# Side-chain swaps in a minibinder against glutaredoxin-dependent peroxiredoxin

The target is a glutaredoxin-dependent peroxiredoxin.

Target sequence: MASKHWIAGVVIAAAAGMGAWVYSGAGQTAAPQSTFVLLDGSKQTTADLKGKVTLVNFWATSCTTCVAEMPEIVATHQKFQSQGFETLAVAMSYDPPSYVVNFADSRKLPFKVALDNTGAVARAWGDVQLTPTTYIVNKRGDIVKRYVGAPDFAELHRLIEKLLAEA

Starting binder sequence: NEELRQFRRDLRFDIRVMRQSPDADPREGFRVFREGQERHLREFKERMRREGASEEDLEELERFFDEELDDYERRHVQ

Predicted complex (target, then binder):
Amino acid sequence: MASKHWIAGVVIAAAAGMGAWVYSGAGQTAAPQSTFVLLDGSKQTTADLKGKVTLVNFWATSCTTCVAEMPEIVATHQKFQSQGFETLAVAMSYDPPSYVVNFADSRKLPFKVALDNTGAVARAWGDVQLTPTTYIVNKRGDIVKRYVGAPDFAELHRLIEKLLAEA
Amino acid sequence: NEELRQFRRDLRFDIRVMRQSPDADPREGFRVFREGQERHLREFKERMRREGASEEDLEELERFFDEELDDYERRHVQ
């Protein structure tokens, strides 16, 4: 009787441990290889994200929810930038570049803004069609979280703190 | 109409930005860009019409739009 209870306990603990590993690994996917054309004409690639925690936000100037959340994206960037956090705001292909430039300039956006005129970035990142869509990329260049719609910023800040503490 | 002139300046700026965009498939990239600009033109024309712009002015704007994008396609997509 006692030996069967010990064996069952070991099997349950092993299954719980394997389950934790599967859940931990199942949410990570390498960020798609992409080239981001920034508003100043310079380019950044997915490989350039490594070593930093990056918020990648797909948005448009015509997206009411995107515009309404932008102050919280700015506050998040300002809070974590000095700790190795980066923000990359990717304007959707249907947003005229002139509108994006005017928005970024008038709002004094403190982070990188990219144009996706061809739609190639949105397609590579899972065919993004709904805005805002926000990805969190860890220091290894893996996507660890996706938000469709405005994120819970308290949850987002806790995630960023955790990822910044990782190697 | 100053807004119509601004639309023309914005279109030319947007085309210059598109020329600088990397694209492994230039035909598909141009198609996507043009579709976005066509949506923008339709929305702009609807607003201008509500604000009293004449159909003649809007047709002239559409001809300008088509000419600029057709010219870009001939020069840079082939």

All structures and binding changes described here are predictions from a computational model, not experimental observations.

## Around the target's N117 and P96

The first variant carries S21H, in the binder loop just after helix 1, and gives a large predicted gain. The original serine only hydrogen-bonds to target N117. Histidine lies against target V37, N117 and T118 and hydrogen-bonds to the backbone of L115 and N117. Nearby, binder F33 forms a backbone-to-backbone hydrogen bond with target N117, while binder D23 loses touch with T118. A flat ring with polar nitrogens probably suits this site because it can cover surface and satisfy exposed backbone groups at once. The H21 variant becomes the working design.

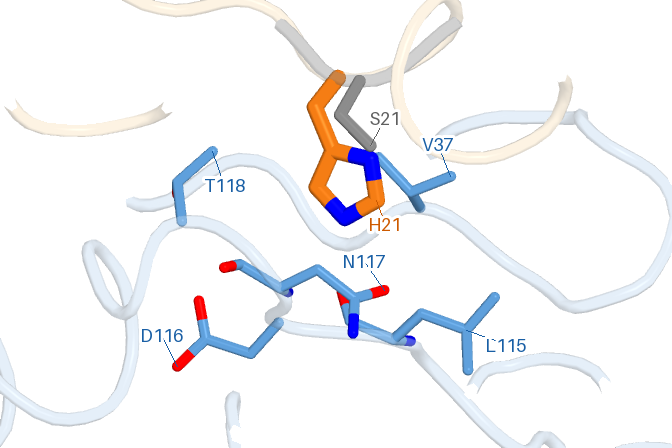
S21H beside target V37, L115, N117 and T118, with the old side chain in gray, the new one in orange and target residues in blue. These views use one predicted model apiece and draw its polar contacts as dashes; only those that persist from model to model count as bonds in the text.

H40W, in binder helix 2, underperforms the working design in silico. Histidine rests against target P96 and Y99, and tryptophan keeps those contacts while adding a hydrogen bond to Y99. The contacts do not explain the loss, and they show that an extra hydrogen bond need not improve a prediction. H40 stays.

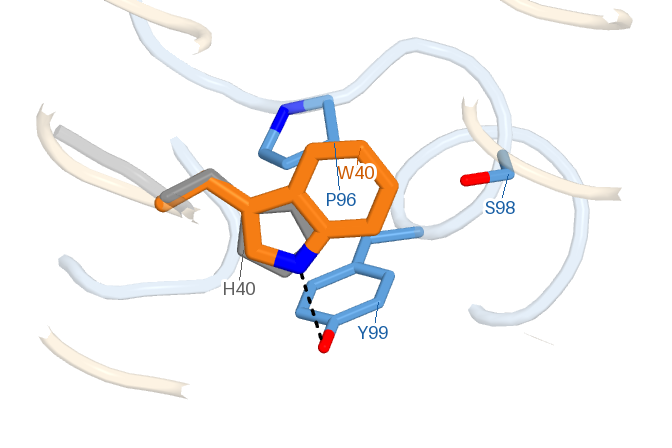
H40W with target P96, S98 and Y99.

The swap D14N, in helix 1, is computed to be strongly unfavorable. The aspartate sits against target P96 and P97 and hydrogen-bonds to both the side chain and the backbone of S98. Asparagine keeps P97 and the backbone bond but gives up the rest, and a new contact between binder H21 and target L115 does not compensate. Target S98 lies at the start of a helix, where exposed backbone NH groups tend to welcome a negative charge. That may be why a neutral amide of nearly the same shape is such a poor substitute. The working design keeps D14.

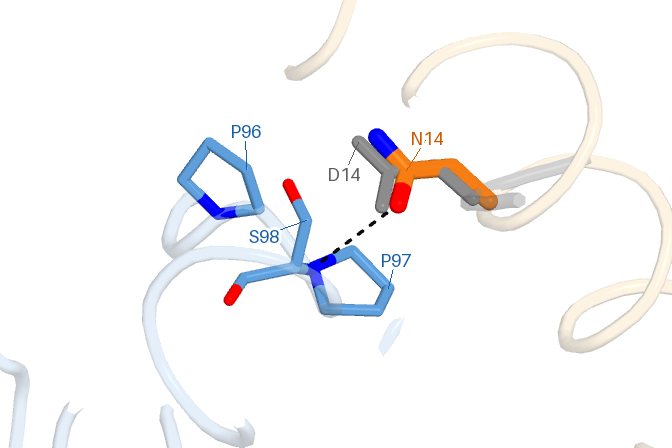
D14N with target P96, P97 and S98.

With F33L, in helix 2, the model predicts a large loss. Phenylalanine leans on target N117 and shares a backbone hydrogen bond with it, whereas leucine only grazes that residue. Binder M18 also loses its contact with target T118, although H21 reaches L115 and D23 gains a hydrogen bond to T118. Leucine has the same backbone atoms as phenylalanine, so the missing bond suggests that the ring helps hold this part of the binder in position. F33 is retained.

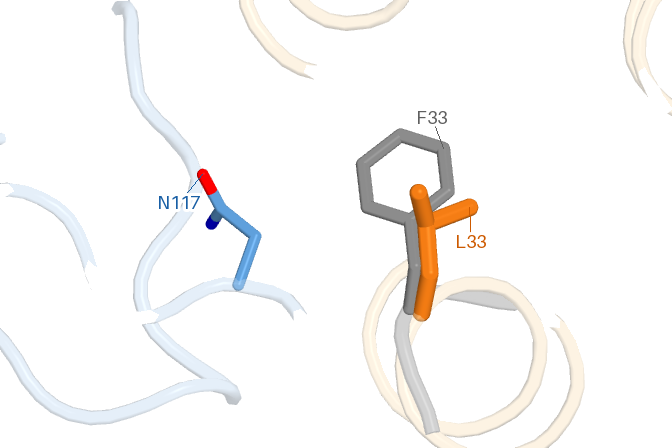
F33L next to target N117.

## The target's T118 loop and the V37–K43 stretch

A variant combining M18F, D25R, H40W and H76Y outperforms the working design in silico. In helix 1, M18 touches only target T118, while F18 spreads across N117 and T118. W40 again adds a hydrogen bond to target Y99. Binder positions 25, in the loop, and 76, in helix 3, make no lasting contact with the target before or after. Elsewhere, binder D23 returns to target T118, and H21 loses its bond to the N117 backbone.

The broader ring at position 18 is a plausible contributor, especially since H40W alone was a predicted loss, but this variant cannot assign credit to any one swap. All four enter the working design.

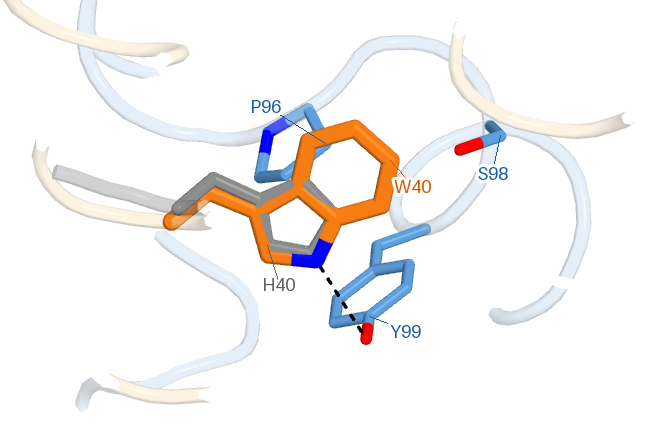
H40W, one of the swaps in this variant, with target P96, S98 and Y99.

Q20W, at the end of helix 1, brings a predicted gain. Glutamine merely brushes target G41 and K43. Tryptophan lies across target V37, L39, D40 and G41, with a hydrogen bond involving the backbone between position 20 and target K43. Binder H21 recovers its bond to the N117 backbone, and D23 forms one with T118. The broad indole ring probably helps by covering a strand and turn that glutamine left mostly unused, where a target glycine leaves room for close approach. W20 is carried forward.

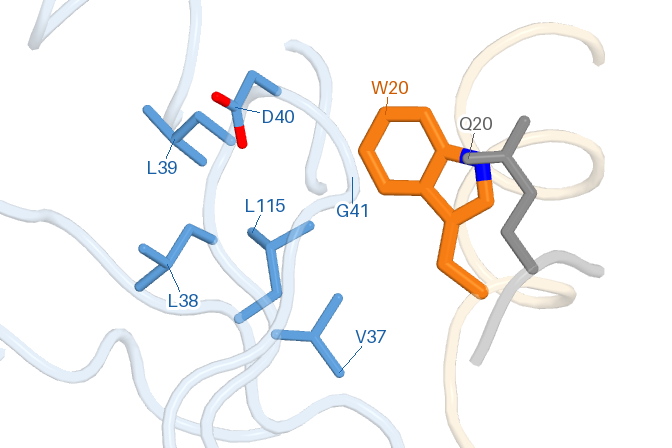
Q20W beside target V37, L38, L39, D40, G41 and L115.

Together, D10S, V17I, W20F and H21F are computed to be highly unfavorable. In helix 1, S10 scarcely reaches target S98, which D10 rested against, and I17 keeps target P97 but loses the L115 contact that valine makes in the working design. F20 retains the backbone bond with target K43 but no longer covers V37 through G41. F21 still lies on target V37, D116, N117 and T118 and adds L115, yet its ring cannot hydrogen-bond to the N117 backbone. Binder F13 also slips off target P97.

The swaps at 20 and 21 both preserve aromatic character, but one sacrifices reach and the other polarity. Either could matter, as could the other changes, and none is kept.

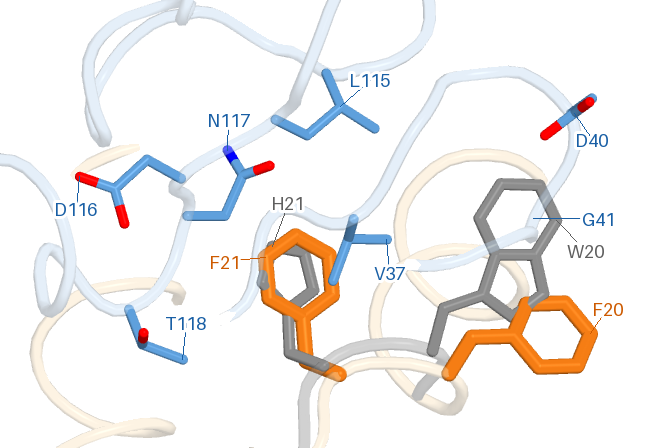
H21F and W20F with target V37, D40, G41 and L115 through T118.

## Edges of the interface and the face of helix 1

D23N, in the binder loop, leaves predicted binding essentially unchanged. Aspartate touches target T118 and hydrogen-bonds to it, while asparagine keeps only the touch. The same chemical swap was costly in silico at position 14, so the value of a carboxylate appears to depend on its surroundings. At this loop position, water may readily replace the lost partner. The working design keeps D23.

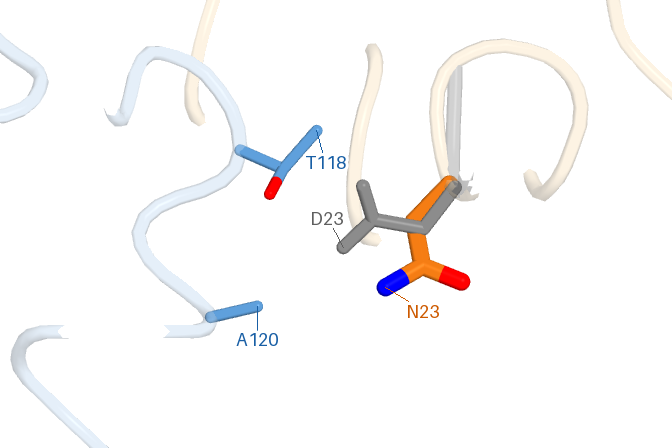
D23N near target T118 and A120.

In helix 2, R39L is computed to be about neutral. The long arginine side chain rests on target Y94, and the shorter leucine makes no persistent contact with the target. The Y94 contact therefore seems to contribute little. With no predicted gain from the swap, R39 remains.

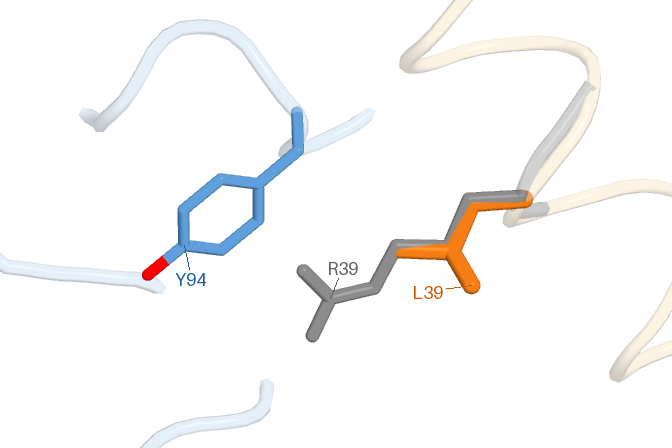
R39L near target Y94.

The combination of F13L, H21F, D23A and L69F underperforms in silico. In helix 1, F13 covers target P97, S98 and V101, and leucine holds none of them. F21 again adds target L115 while giving up the bond to the N117 backbone. A23 lets go of target T118, and position 69, in helix 3, stays clear of the target with either residue. Binder D14 shifts its contact from target P96 toward S98, and F18 loses N117.

The uncovered helix surface and the missing histidine bond are both reasonable suspects, but their effects cannot be separated here. The working design is unchanged.

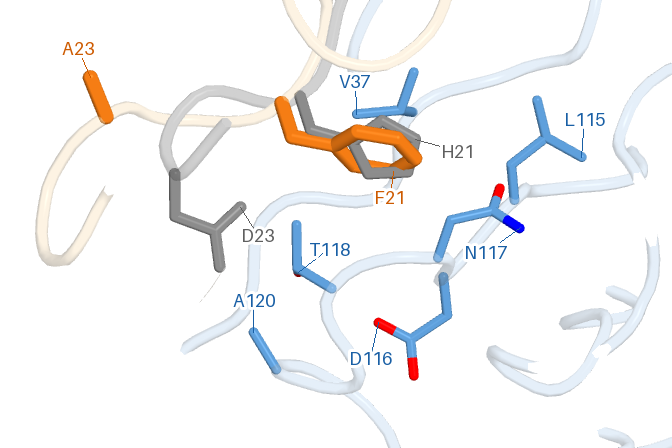
H21F and D23A with target V37, L115 through T118, and A120.

F18P produces a large predicted loss. Phenylalanine lies across target N117 and T118, but with proline the model finds no reliable way to place the binder, so there are no new contacts to compare. Proline removes the ring and also lacks the backbone NH that a helix needs. It probably distorts the end of helix 1, just ahead of W20 and H21. F18 stays.

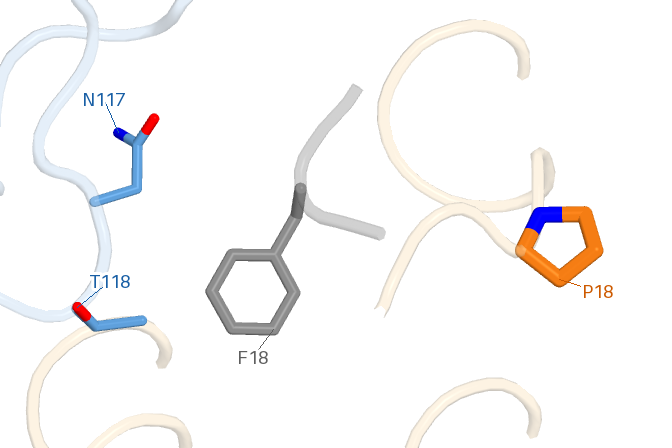
F18P near target N117 and T118, with the variant laid onto the earlier design's pose.

A variant with D10K, D14R, P22E and F33N underperforms by a wide margin in silico, and its position on the target is uncertain. In the working design, D10 touches target S98, D14 engages P96 through S98, P22 rests on T35 and F33 holds N117. The swaps reverse the charges facing the start of the target helix and replace the ring at 33 with a small polar group. Milder single swaps at 14 and 33 already gave large predicted losses, so these positions are likely culprits, though neither is isolated here. The variant is dropped.

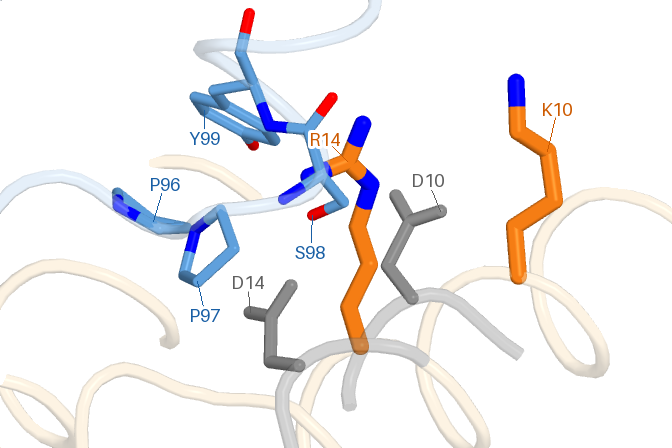
D14R and D10K near target P96 through Y99, with the variant laid onto the earlier design's pose.

On its own, P22E makes no appreciable difference to predicted binding. Proline in this binder loop touches target T35, and glutamate keeps that contact and adds a hydrogen bond. An exposed bond may do little more than replace one with water. The result also suggests that P22E was not the main problem in the preceding variant. P22 is retained.

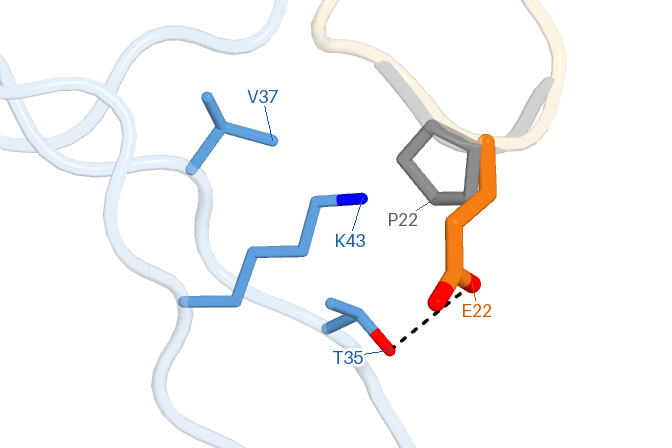
P22E with target T35, V37 and K43.

Swapping in F13M, F18M, D23Y and A24P together is computed to be very unfavorable. The model cannot settle on a bound arrangement, so only the old contacts are known. Flexible methionines replace the rings that cover target P97, S98 and V101 on one side and N117 and T118 on the other. In the loop, tyrosine replaces an aspartate bonded to target T118, and proline restricts the backbone where alanine lightly touched that residue. Methionine at 18 was compatible with a well-defined complex in earlier designs, so it is unlikely to explain the result alone. None of these swaps is adopted.

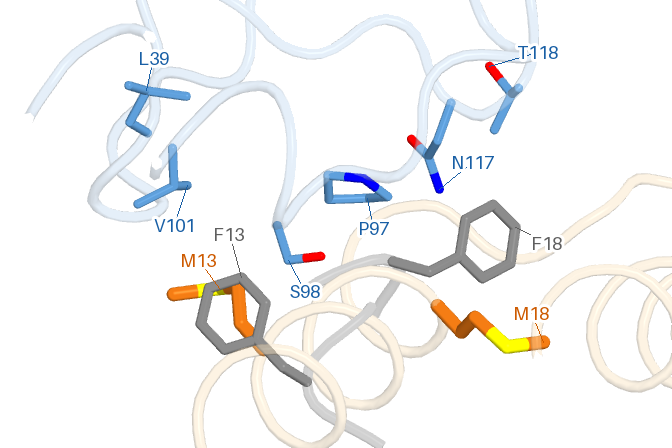
F13M and F18M near target L39, P97, S98, V101, N117 and T118, among the swaps in this variant.

The single swap F13I gives a predicted loss. Like leucine before it, isoleucine fails to maintain the contacts with target P97, S98 and V101. Hydrophobicity alone thus seems insufficient at this position in helix 1, and the reach and flat face of phenylalanine are probably what fit the target helix. The working design keeps F13.

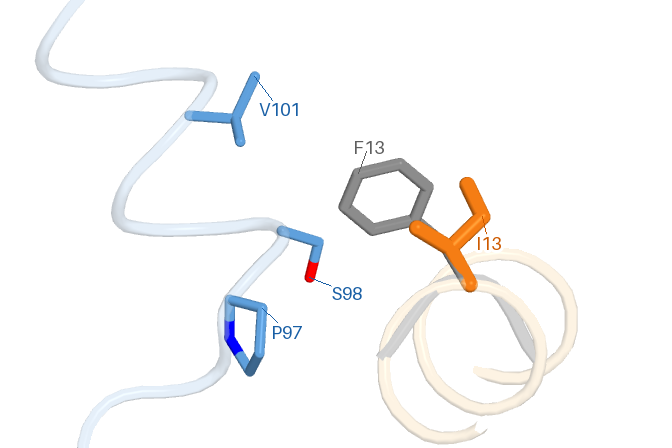
F13I with target P97, S98 and V101.

## Helix 2 along the target's S93–Y99 stretch

G36D, in helix 2, is computed to be unfavorable. Glycine only skims target Y94, whereas aspartate presses against it and hydrogen-bonds to target S93. Meanwhile, binder F33 loses its backbone bond with target N117, and R39 leaves Y94. A side chain here may push helix 2 out of position, trading an established contact for local ones of less value. G36 stays.

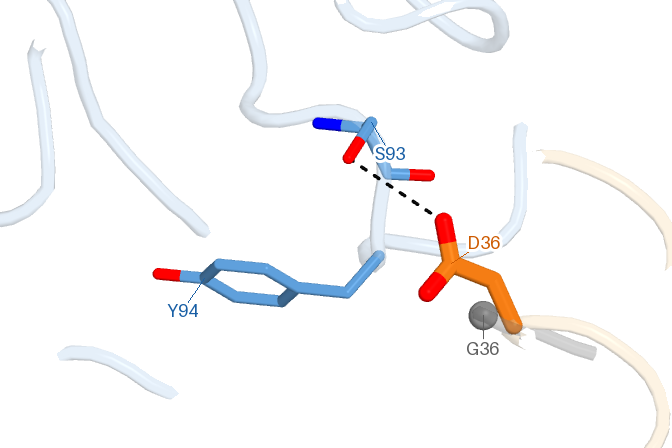
G36D with target S93 and Y94.

Reverting position 40 with W40H comes out about even in silico. Histidine keeps the contacts with target P96 and Y99 and loses the hydrogen bond to Y99. Tryptophan was a predicted loss when introduced alone and offers no clear advantage now, so the gain in the variant that brought it in probably came from the accompanying swaps. W40 remains in the working design.

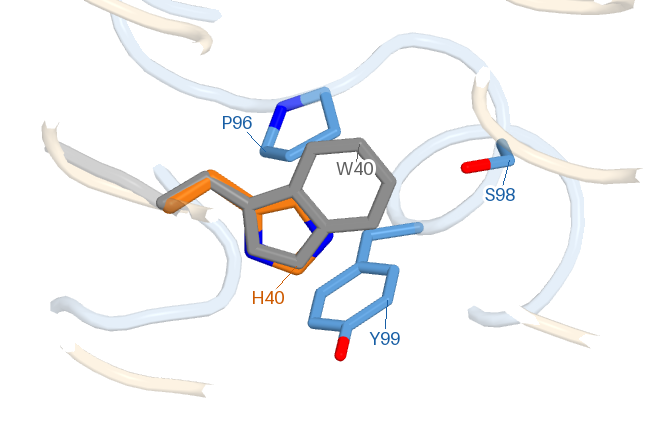
W40H with target P96, S98 and Y99.

## What this target wants from a binder

The best design overall carries M18F, Q20W, S21H, D25R, H40W and H76Y. It shows a large predicted gain over the starting binder, and its interface is modelled with confidence.

Final binder sequence: NEELRQFRRDLRFDIRVFRWHPDARPREGFRVFREGQERWLREFKERMRREGASEEDLEELERFFDEELDDYERRYVQ

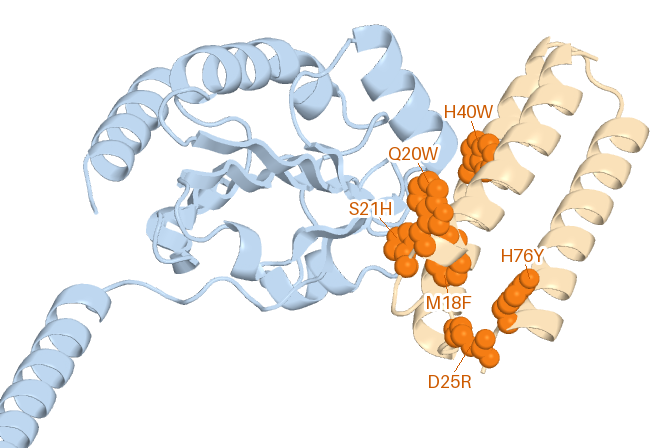
The whole final complex, with the target in pale blue, the binder in pale orange and the side chains that differ from the start as orange spheres.

At the target helix beginning with P97, the predictions favor aspartate at binder position 14, bonded to target S98, with phenylalanine at 13 covering P97, S98 and V101. At the target's N117–T118 loop, they favor histidine at 21, which combines a ring with backbone hydrogen bonding, and phenylalanine at 33. Phenylalanine at 18 also fits there, though its benefit was never isolated. Tryptophan at 20 extends the interface over target V37 through G41.

Binder positions 22, 23 and 39 tolerate the single swaps tried, and histidine and tryptophan are about equivalent at 40 in the final design. Hydrogen bonds added at these edges bring no predicted gain by themselves.

The predictions argue against removing the charge at 14, replacing the rings at 13 or 33 with branched aliphatic side chains, putting proline at 18, or crowding position 36 with aspartate. Phenylalanine at 20 or 21 appears only in combinations with predicted losses, so it calls for caution, although its individual effect is unknown.